# Mutating a nanobody against a GIY-YIG domain-containing protein

The target is a GIY-YIG domain-containing protein from Desulfovibrionaceae, and the binder is a nanobody. Residues are numbered sequentially along each chain.

Target sequence: MSITIAGYPAEGPYTSTDDLEDRSGVYTILTRKDATEKWTVLDVGESKGLKSRVETHDRAGCWSRHSRGILGCAPHYTPNKQQAGRKEIEQAIRAKYNPACGER

Starting nanobody: QVQLQESGGGLVQSGGSLRLSCAASRNGSRPLVVGWYRQAPGNQRELVASILSSGSTDYVDSVKGRFTISRDIAENTVYLQMNSLNPEDTAVYYCKGLFLDGGLLVVYWGKGTQVTVSS

Here is the predicted structure of the unmutated complex.
């Protein structure tokens, strides 16, 4: 399954981290009440090891606090980008959605 | 499935102490964060304190210095030590956690425990 987040193609959103690959990318954390509701962007970040980052994330408290019931993760993998390139994508997503978790 | 069970609530006089416990009922689930929330009548639930899997803690300003969150990893239990209680702390206290449960990112709530602080 694929979606578009701020013009970037992403997979999911996945509700299981077993569906994530531990690759370089930008991850978007999303929430919704149930399968009939549209997803709301809650957080965005970047990592060279995306799955590991999501599974040990220091903002999990914020995700828990703002969850509407279901949490999901939409990865945009970036096999040829360094951190600066990933941060550029992260900031574009953050600027578009102004998510409740993390700083601008 | 994880069930969170709170205990330790009750009636206490102003200035007193209580210790709340939140036990997770299912072995094998891994918490990312567990926290305590409270809801006074007519108010929304508010975060009181939380503890990350790393051990890092966070507190709302109104309880800093009076409340301490801690955990026993072996017993899969999170505690809230509440000292110097005042009537404004009266609320139903809820345990809430975000877990990896078979890889799923799942939020679980406890059923709540009443804390009443008399003046």
């Amino acid at each position: 399954m694929s979606i578009t987040i701020a013009g970037y193609p992403a997979e999911g959103p996945y509700t299981s981290t077993d569906d994530l690959e531990d690759r370089s990318g930008v991850y978007t954390i999303l929430t919704r009440k149930d399968a009939t509701e549209k997803w709301t962007v809650l957080d965005v970040g970047e990592s060279k090891g995306l799955k590991s980052r999501v599974e040990t994330h220091d903002r999990a408290g914020c995700w828990s606090r703002h969850s509407r019931g279901i949490l999901g993760c939409a990865p945009h993998y970036t096999p040829n980008k360094q951190q600066a390139g990933r941060k550029e994508i992260e900031q574009a997503i953050r600027a578009k959605y102004n998510p409740a978790c993390g700083e601008r | 499935q994880v069930q969170l069970q709170e205990s330790g609530g009750g009636l206490v006089q102003s200035g007193g102490s209580l210790r709340l416990s939140c036990a997770a009922s299912r072995n094998g689930s891994r918490p990312l964060v567990v926290g305590w929330y409270r809801q006074a009548p007519g108010n929304q639930r508010e975060l009181v304190a939380s503890i990350l899997s790393s051990g890092s803690t966070d507190y709302v300003d109104s309880v800093k210095g009076r409340f301490t969150i801690s955990r026993d990893i072996a017993e899969n239990t999170v505690y809230l030590q509440m000292n110097s209680l005042n009537p404004e702390d009266t609320a139903v206290y809820y345990c809430k956690g975000l877990f990896l449960d078979g890889g799923l990112l799942v939020v679980y709530w406890g059923k709540g425990t009443q804390v009443t602080v008399s003046s």

The structures and binding effects described here are all computed, not measured, and experiments might well disagree with them.

1. The first mutant is R30W, in CDR1. In the starting design, which is the first incumbent, R30 makes only slight contact with the target's E55, an acidic residue of opposite charge. The modeled mutation appears to impair binding to the target, so the starting design stays the incumbent. The new tryptophan has no dependable position in the model. One likely reason is that tryptophan is bulky and uncharged, so it gives up whatever attraction the arginine had for E55.

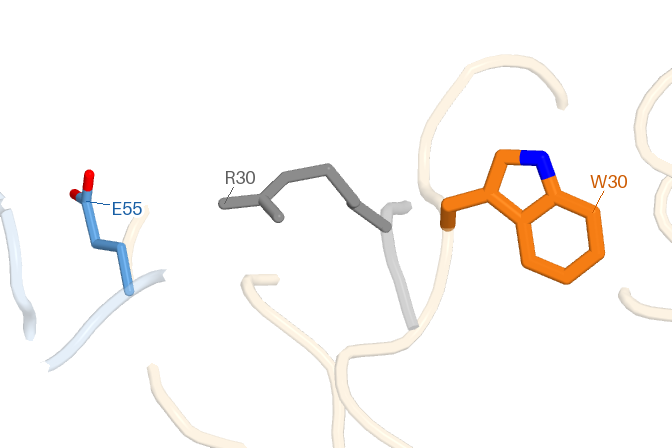
Close-up of R30W near the target's E55, with the old side chain in gray, the new one in orange and the target in blue. In every panel, a dashed line is a polar contact in that particular model; the text follows the consensus of the predictions, so the two can differ.

2. The next mutant, G103N/V107H, carries two mutations in CDR3. G103 has no side chain, and its backbone hydrogen-bonds with the target's T17. V107 lightly touches the target's S64, S67 and L71. With both changes made, the nanobody's grip on the target is predicted to loosen, and the incumbent is unchanged. Neither new side chain is placed with confidence. Asparagine adds bulk where glycine had none, and histidine is more polar than the valine it replaces beside L71. Either could plausibly hurt, and this pair cannot say which does.

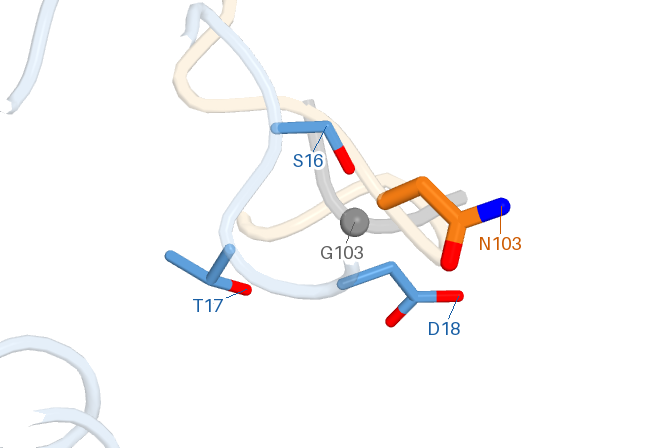
Close-up of G103N, with the target's S16, T17 and D18.

3. L98I/V107P also pairs two CDR3 mutations. L98 packs against the target's A60, W63 and L71, a largely hydrophobic patch, while V107 has the same light contacts as before. If this mutant goes ahead, the incumbent is expected to remain the better binder of the target, so nothing is carried forward. Neither isoleucine nor proline settles into a reliable position. Isoleucine is as greasy as leucine but shaped differently, which may suit the patch less well, though the proline could equally be to blame.

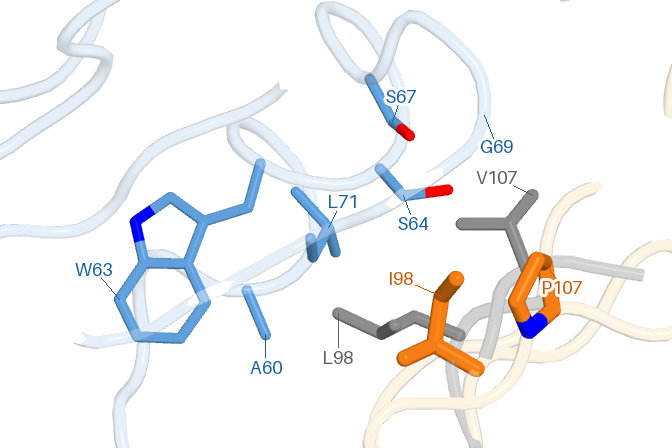
Close-up of L98I and V107P, with target residues including A60, W63 and L71.

4. G97S changes a CDR3 glycine that has no lasting contact with the target. The modeled mutation appears to impair binding to the target, and the starting design remains the incumbent. The serine's position is uncertain too. With no contact to lose and none clearly gained, the interface does not explain the result.

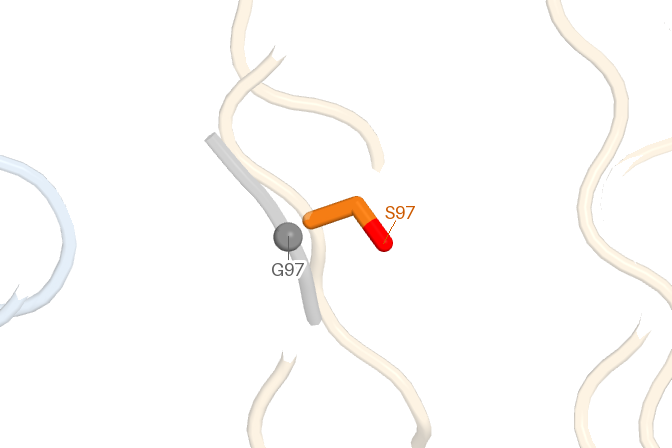
Close-up of G97S, where no target residue is close enough to be drawn.

5. G103T returns to the glycine whose backbone bonds with the target's T17, this time with no other mutation alongside. The nanobody's hold on the target is predicted to be loosened by it, and the incumbent stands. The model finds no trustworthy position for the threonine. The likely reason is size: a side chain at 103 probably crowds a spot where the backbone itself sits against the target.

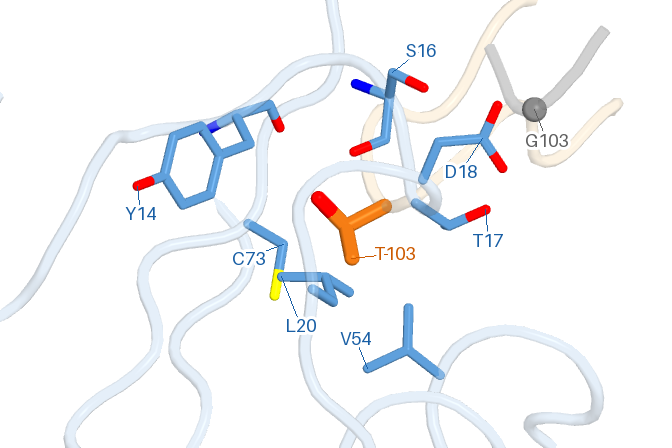
Close-up of G103T laid onto the earlier design's pose, with target residues including S16, T17 and D18.

6. L104Q swaps a greasy CDR3 side chain for a polar one. L104 packs against the target's S16. If this mutation goes ahead, the incumbent is predicted to be outperformed as a binder of the target, so L104Q is carried forward and the mutant becomes the new incumbent. Q104 keeps the packing on S16 and adds a hydrogen bond to the target's T15. Serine and threonine are both polar, so a polar glutamine probably suits them better than leucine does.

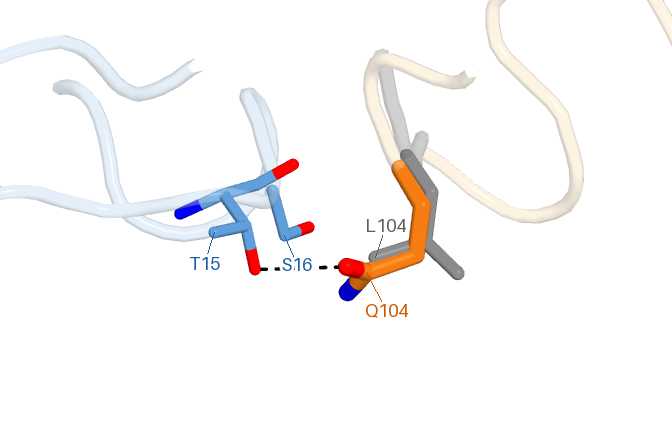
Close-up of L104Q, with the target's T15 and S16.

7. G97L/G103S is built on the L104Q design. G97 still has no steady partner on the target, while the backbone of G103 now hydrogen-bonds to both S16 and T17. The modeled pair appears to impair binding to the target severely, and the incumbent is kept. Neither replacement has a position worth trusting. Serine is small, but it is still larger than glycine, so crowding at 103 may again play a part. How much the leucine at 97 contributes cannot be separated.

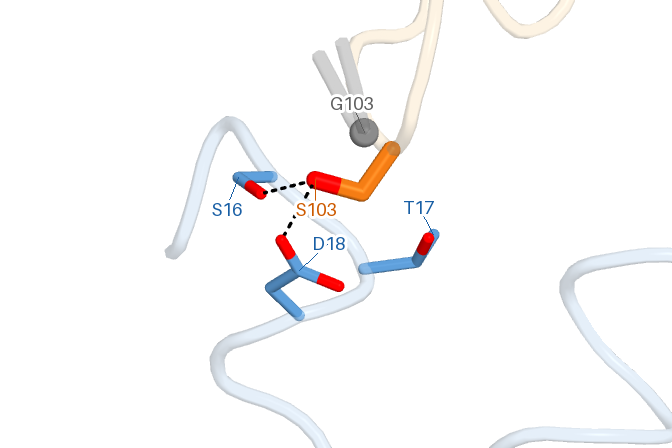
Close-up of G103S, with the target's S16, T17 and D18.

8. L105P alters a CDR3 residue that does two jobs: its backbone hydrogen-bonds with the backbone of the target's T15, and its side chain packs on T17. The nanobody's grip on the target is thereby much loosened, according to the prediction, and the incumbent does not change. The proline cannot be placed confidently. Its backbone has less to hydrogen-bond with than leucine's, and its side chain is smaller, so both jobs may suffer.

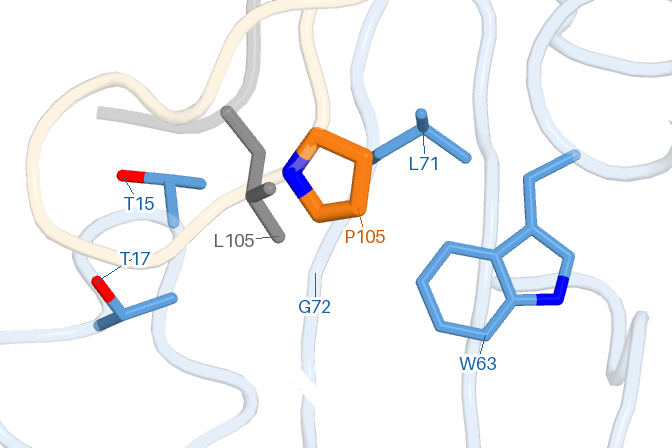
Close-up of L105P laid onto the earlier design's pose, with target residues including T15, T17 and L71.

9. L105Y tests a large aromatic at the same position, where leucine pairs with T15 and packs on T17. If it goes ahead, the incumbent is predicted to be much the better binder of the target, and it is retained. No dependable pose emerges for the tyrosine. It is bulkier than leucine and carries a polar hydroxyl, and the space here probably does not accommodate it well.

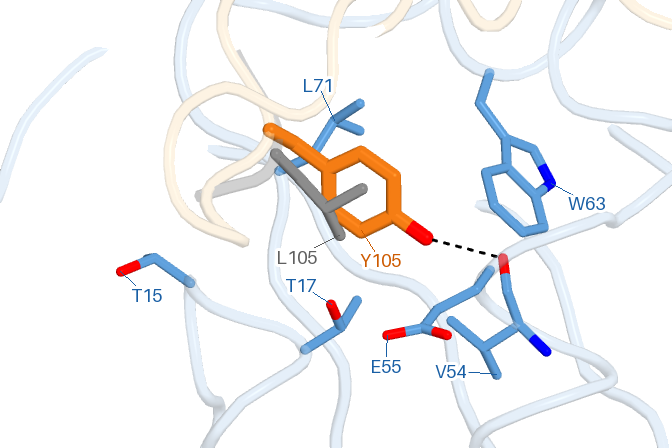
Close-up of L105Y, with target residues including T15, T17 and W63.

10. D101K reverses a charge in CDR3, at a residue with no steady contact with the target. The modeled mutation appears to impair binding to the target by a wide margin, so D101 stays. The lysine's position is unclear. The contacts offer no explanation for so large an effect; they show only that a residue can matter without touching the target steadily.

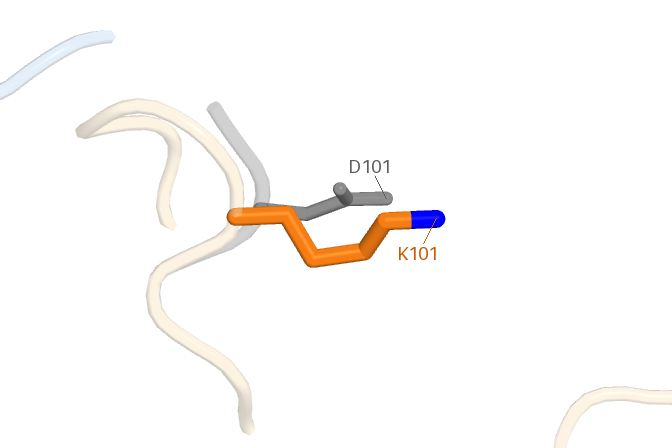
Close-up of D101K, where no target residue is close enough to be drawn.

11. G102R puts a long, positively charged side chain where a CDR3 glycine just grazes the target's S16 and D18. The nanobody's grip on the target is predicted to stay about as it was, and the mutation is not carried forward. R102 still only grazes D18. Opposite charges could attract here, but contact this slight probably adds little.

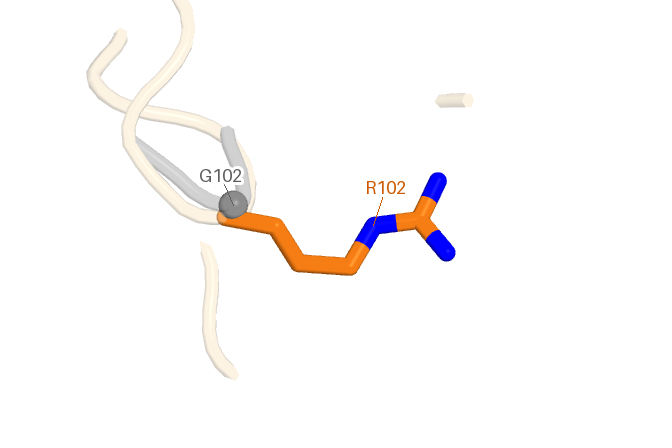
Close-up of G102R, where no target residue is close enough to be drawn.

12. V106A trims a CDR3 side chain that has no steady contact with the target. If it goes ahead, the incumbent is predicted to be outperformed as a binder of the target, so V106A joins L104Q in the new incumbent. A106 has no steady contact either. The gain therefore has no visible source at the interface, and the smaller side chain may act indirectly.

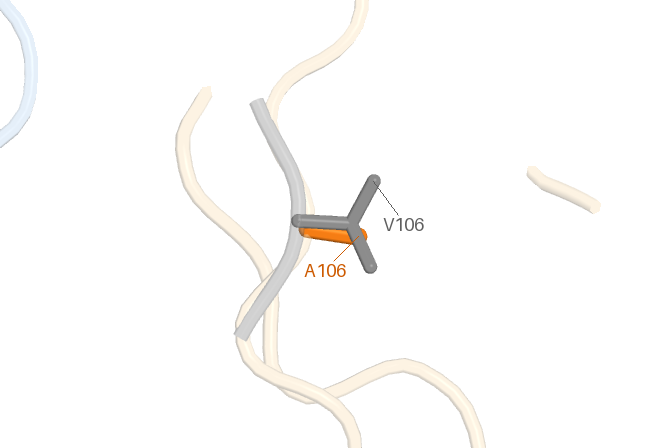
Close-up of V106A, where no target residue is close enough to be drawn.

13. L98F/L105M changes two CDR3 leucines together. In this incumbent L98 packs on the target's W63 and L71, while L105 bonds with T15 through its backbone and packs on T17. The modeled pair appears to impair binding to the target, and both leucines are kept. Yet the direct contacts grow: F98 reaches A60, W63, S64 and L71, and M105 keeps the T15 bond while packing on T15, T17, L71 and G72. Elsewhere, L100 loses its packing on T17. That loss may contribute, but the contacts do not fully account for the result.

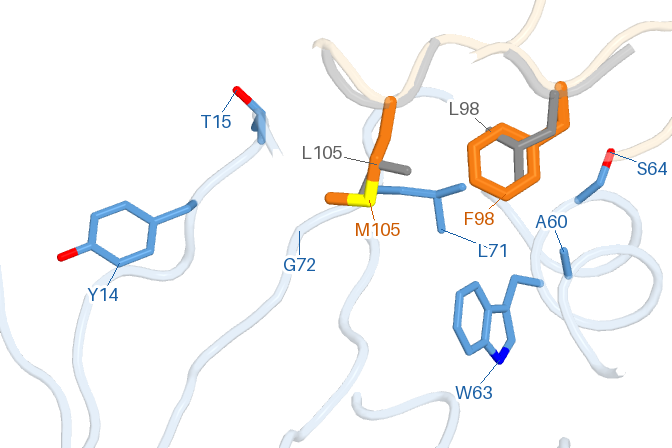
Close-up of L98F and L105M, with target residues including T15, W63 and L71.

14. V33T makes a CDR1 side chain more polar with little change in size. V33 packs on the target's A60 and G61. The nanobody's grip on the target is predicted to be greatly loosened, and V33 stays in the incumbent. T33 packs on the same two residues, so the listed contacts do not explain the drop. Threonine's polar hydroxyl beside nonpolar A60 is one possible cause.

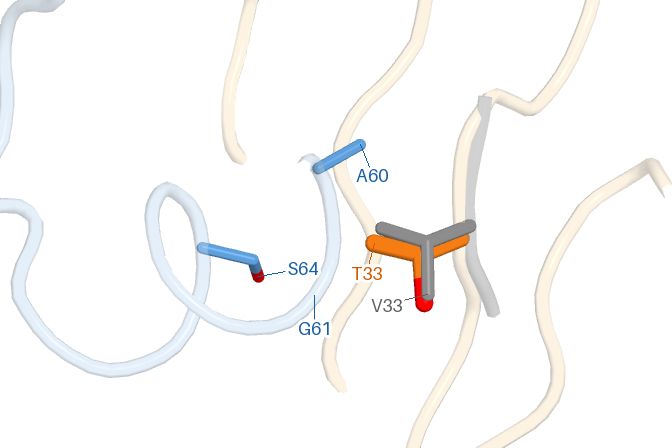
Close-up of V33T, with the target's A60, G61 and S64.

15. G103N/Q104L changes neighbouring CDR3 residues. The backbone of G103 hydrogen-bonds to S16 and T17, while Q104 hydrogen-bonds to T15 and packs on S16. If this mutant goes ahead, the incumbent is expected to be by far the better binder of the target, so both residues are kept. Neither new side chain has a reliable position. The mutant puts bulk at 103 and removes the polar group at 104, and either change may do harm; the pair does not divide the blame.

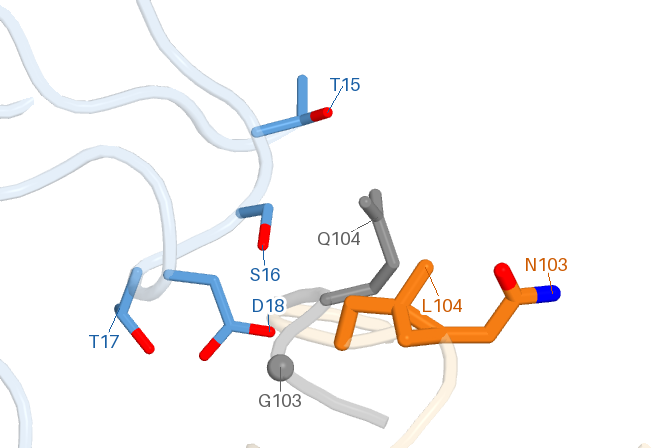
Close-up of G103N and Q104L laid onto the earlier design's pose, with the target's T15, S16, T17 and D18.

16. D58E/V107I combines a CDR2 mutation with one in CDR3. The nanobody's D58 barely meets the target's R65, and V107 lightly touches S67 and L71. The modeled pair appears to enhance binding to the target, and both mutations are carried forward into a new incumbent. E58 now forms a salt bridge with R65, I107 packs on L71, and the nearby L105 packs on L71 as well. A longer acid reaching a basic residue and a larger greasy side chain against a leucine are both sensible gains, but their shares cannot be told apart.

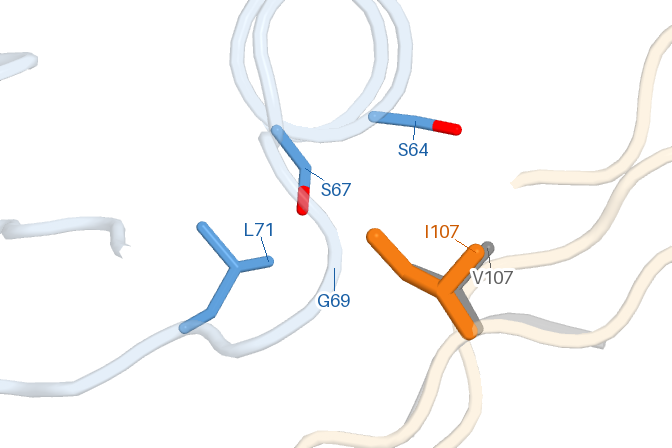
Close-up of V107I, with the target's S64, S67, G69 and L71.

17. L32D places an acid in CDR1, where leucine lightly touches the target's E55 and A60. The nanobody's grip on the target is predicted to be much loosened, and the incumbent keeps L32. D32 only brushes E55, and two negative charges near each other probably repel. Other contacts shift too. L98 gains A60 and S64, and L105 gains G72, but L52 loses the target's D58, L100 loses T17, and Q104 loses its hydrogen bond to T15.

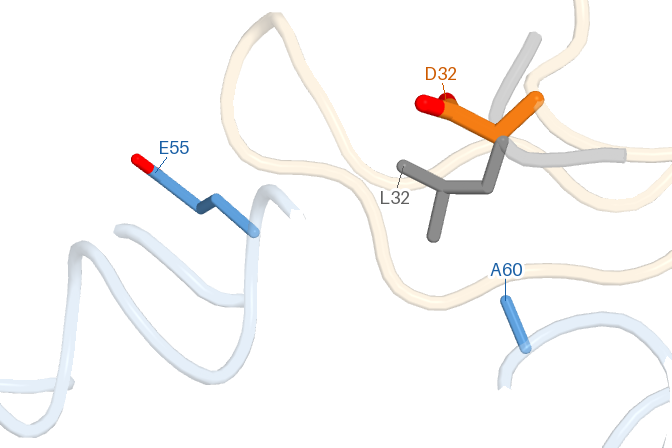
Close-up of L32D, with the target's E55 and A60.

18. L52Y/L100W enlarges two leucines, one in CDR2 and one in CDR3. L52 packs on the target's D58, and L100 packs on T17 and E55. If this mutant goes ahead, the incumbent is predicted to be far and away the better binder of the target, and it is kept. Neither aromatic has a dependable pose. Both are much bulkier than leucine and may not fit, though the pair leaves open which one matters more.

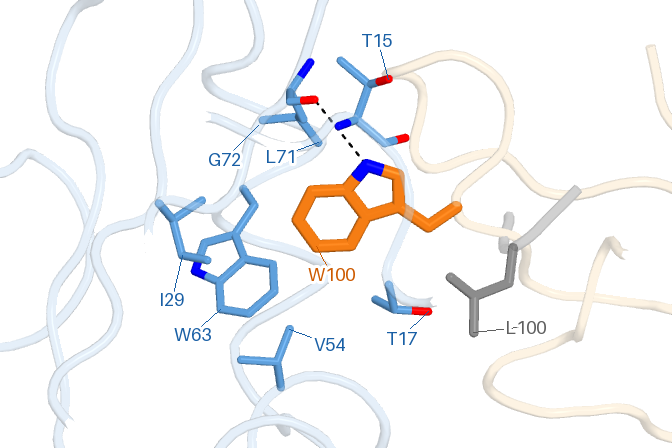
Close-up of L100W, with target residues including T17, W63 and L71.

The overall best is therefore the mutant from paragraph 16, which carries D58E, L104Q, V106A and V107I and is predicted to bind far better than the starting design.

Final nanobody: QVQLQESGGGLVQSGGSLRLSCAASRNGSRPLVVGWYRQAPGNQRELVASILSSGSTEYVDSVKGRFTISRDIAENTVYLQMNSLNPEDTAVYYCKGLFLDGGQLAIYWGKGTQVTVSS

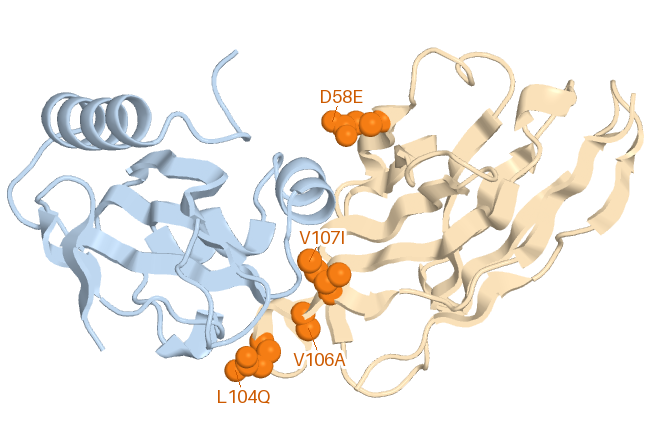
The whole final complex, with the target in pale blue, the nanobody in pale orange and the side chains that differ from the start as orange spheres.

What this target wants from a binder, as far as the predictions go, is a CDR3 that meets it with both backbone and side chains. They favor glycine at 103, where the backbone bonds to S16 and T17: threonine alone is predicted to weaken binding, and asparagine and serine do no better in pairs. They favor glutamine at 104, facing polar T15 and S16, and leucine at 105, where proline and tyrosine each fare much worse and methionine fails alongside L98F.

Around W63 and L71 the predictions favor greasy side chains, with leucine at 98 and isoleucine at 107, though every test of those two positions came in a pair. In CDR1, V33 and L32 are best left nonpolar near A60, and an acid near E55 is best avoided. In CDR2, a glutamate at 58 looks well matched to R65, with the caveat that it arrived together with V107I. Leucines at 52 and 100 are favored over large aromatics, again on the evidence of one pair.

K96, which hydrogen-bonds to the backbone of S64, and Y37 and L47, which pack on R65, also belong to the final interface, but no mutation tests them. Finally, positions without steady contacts still deserve care: the predictions favor keeping G97 and D101 and making 106 small, for reasons the contacts do not reveal.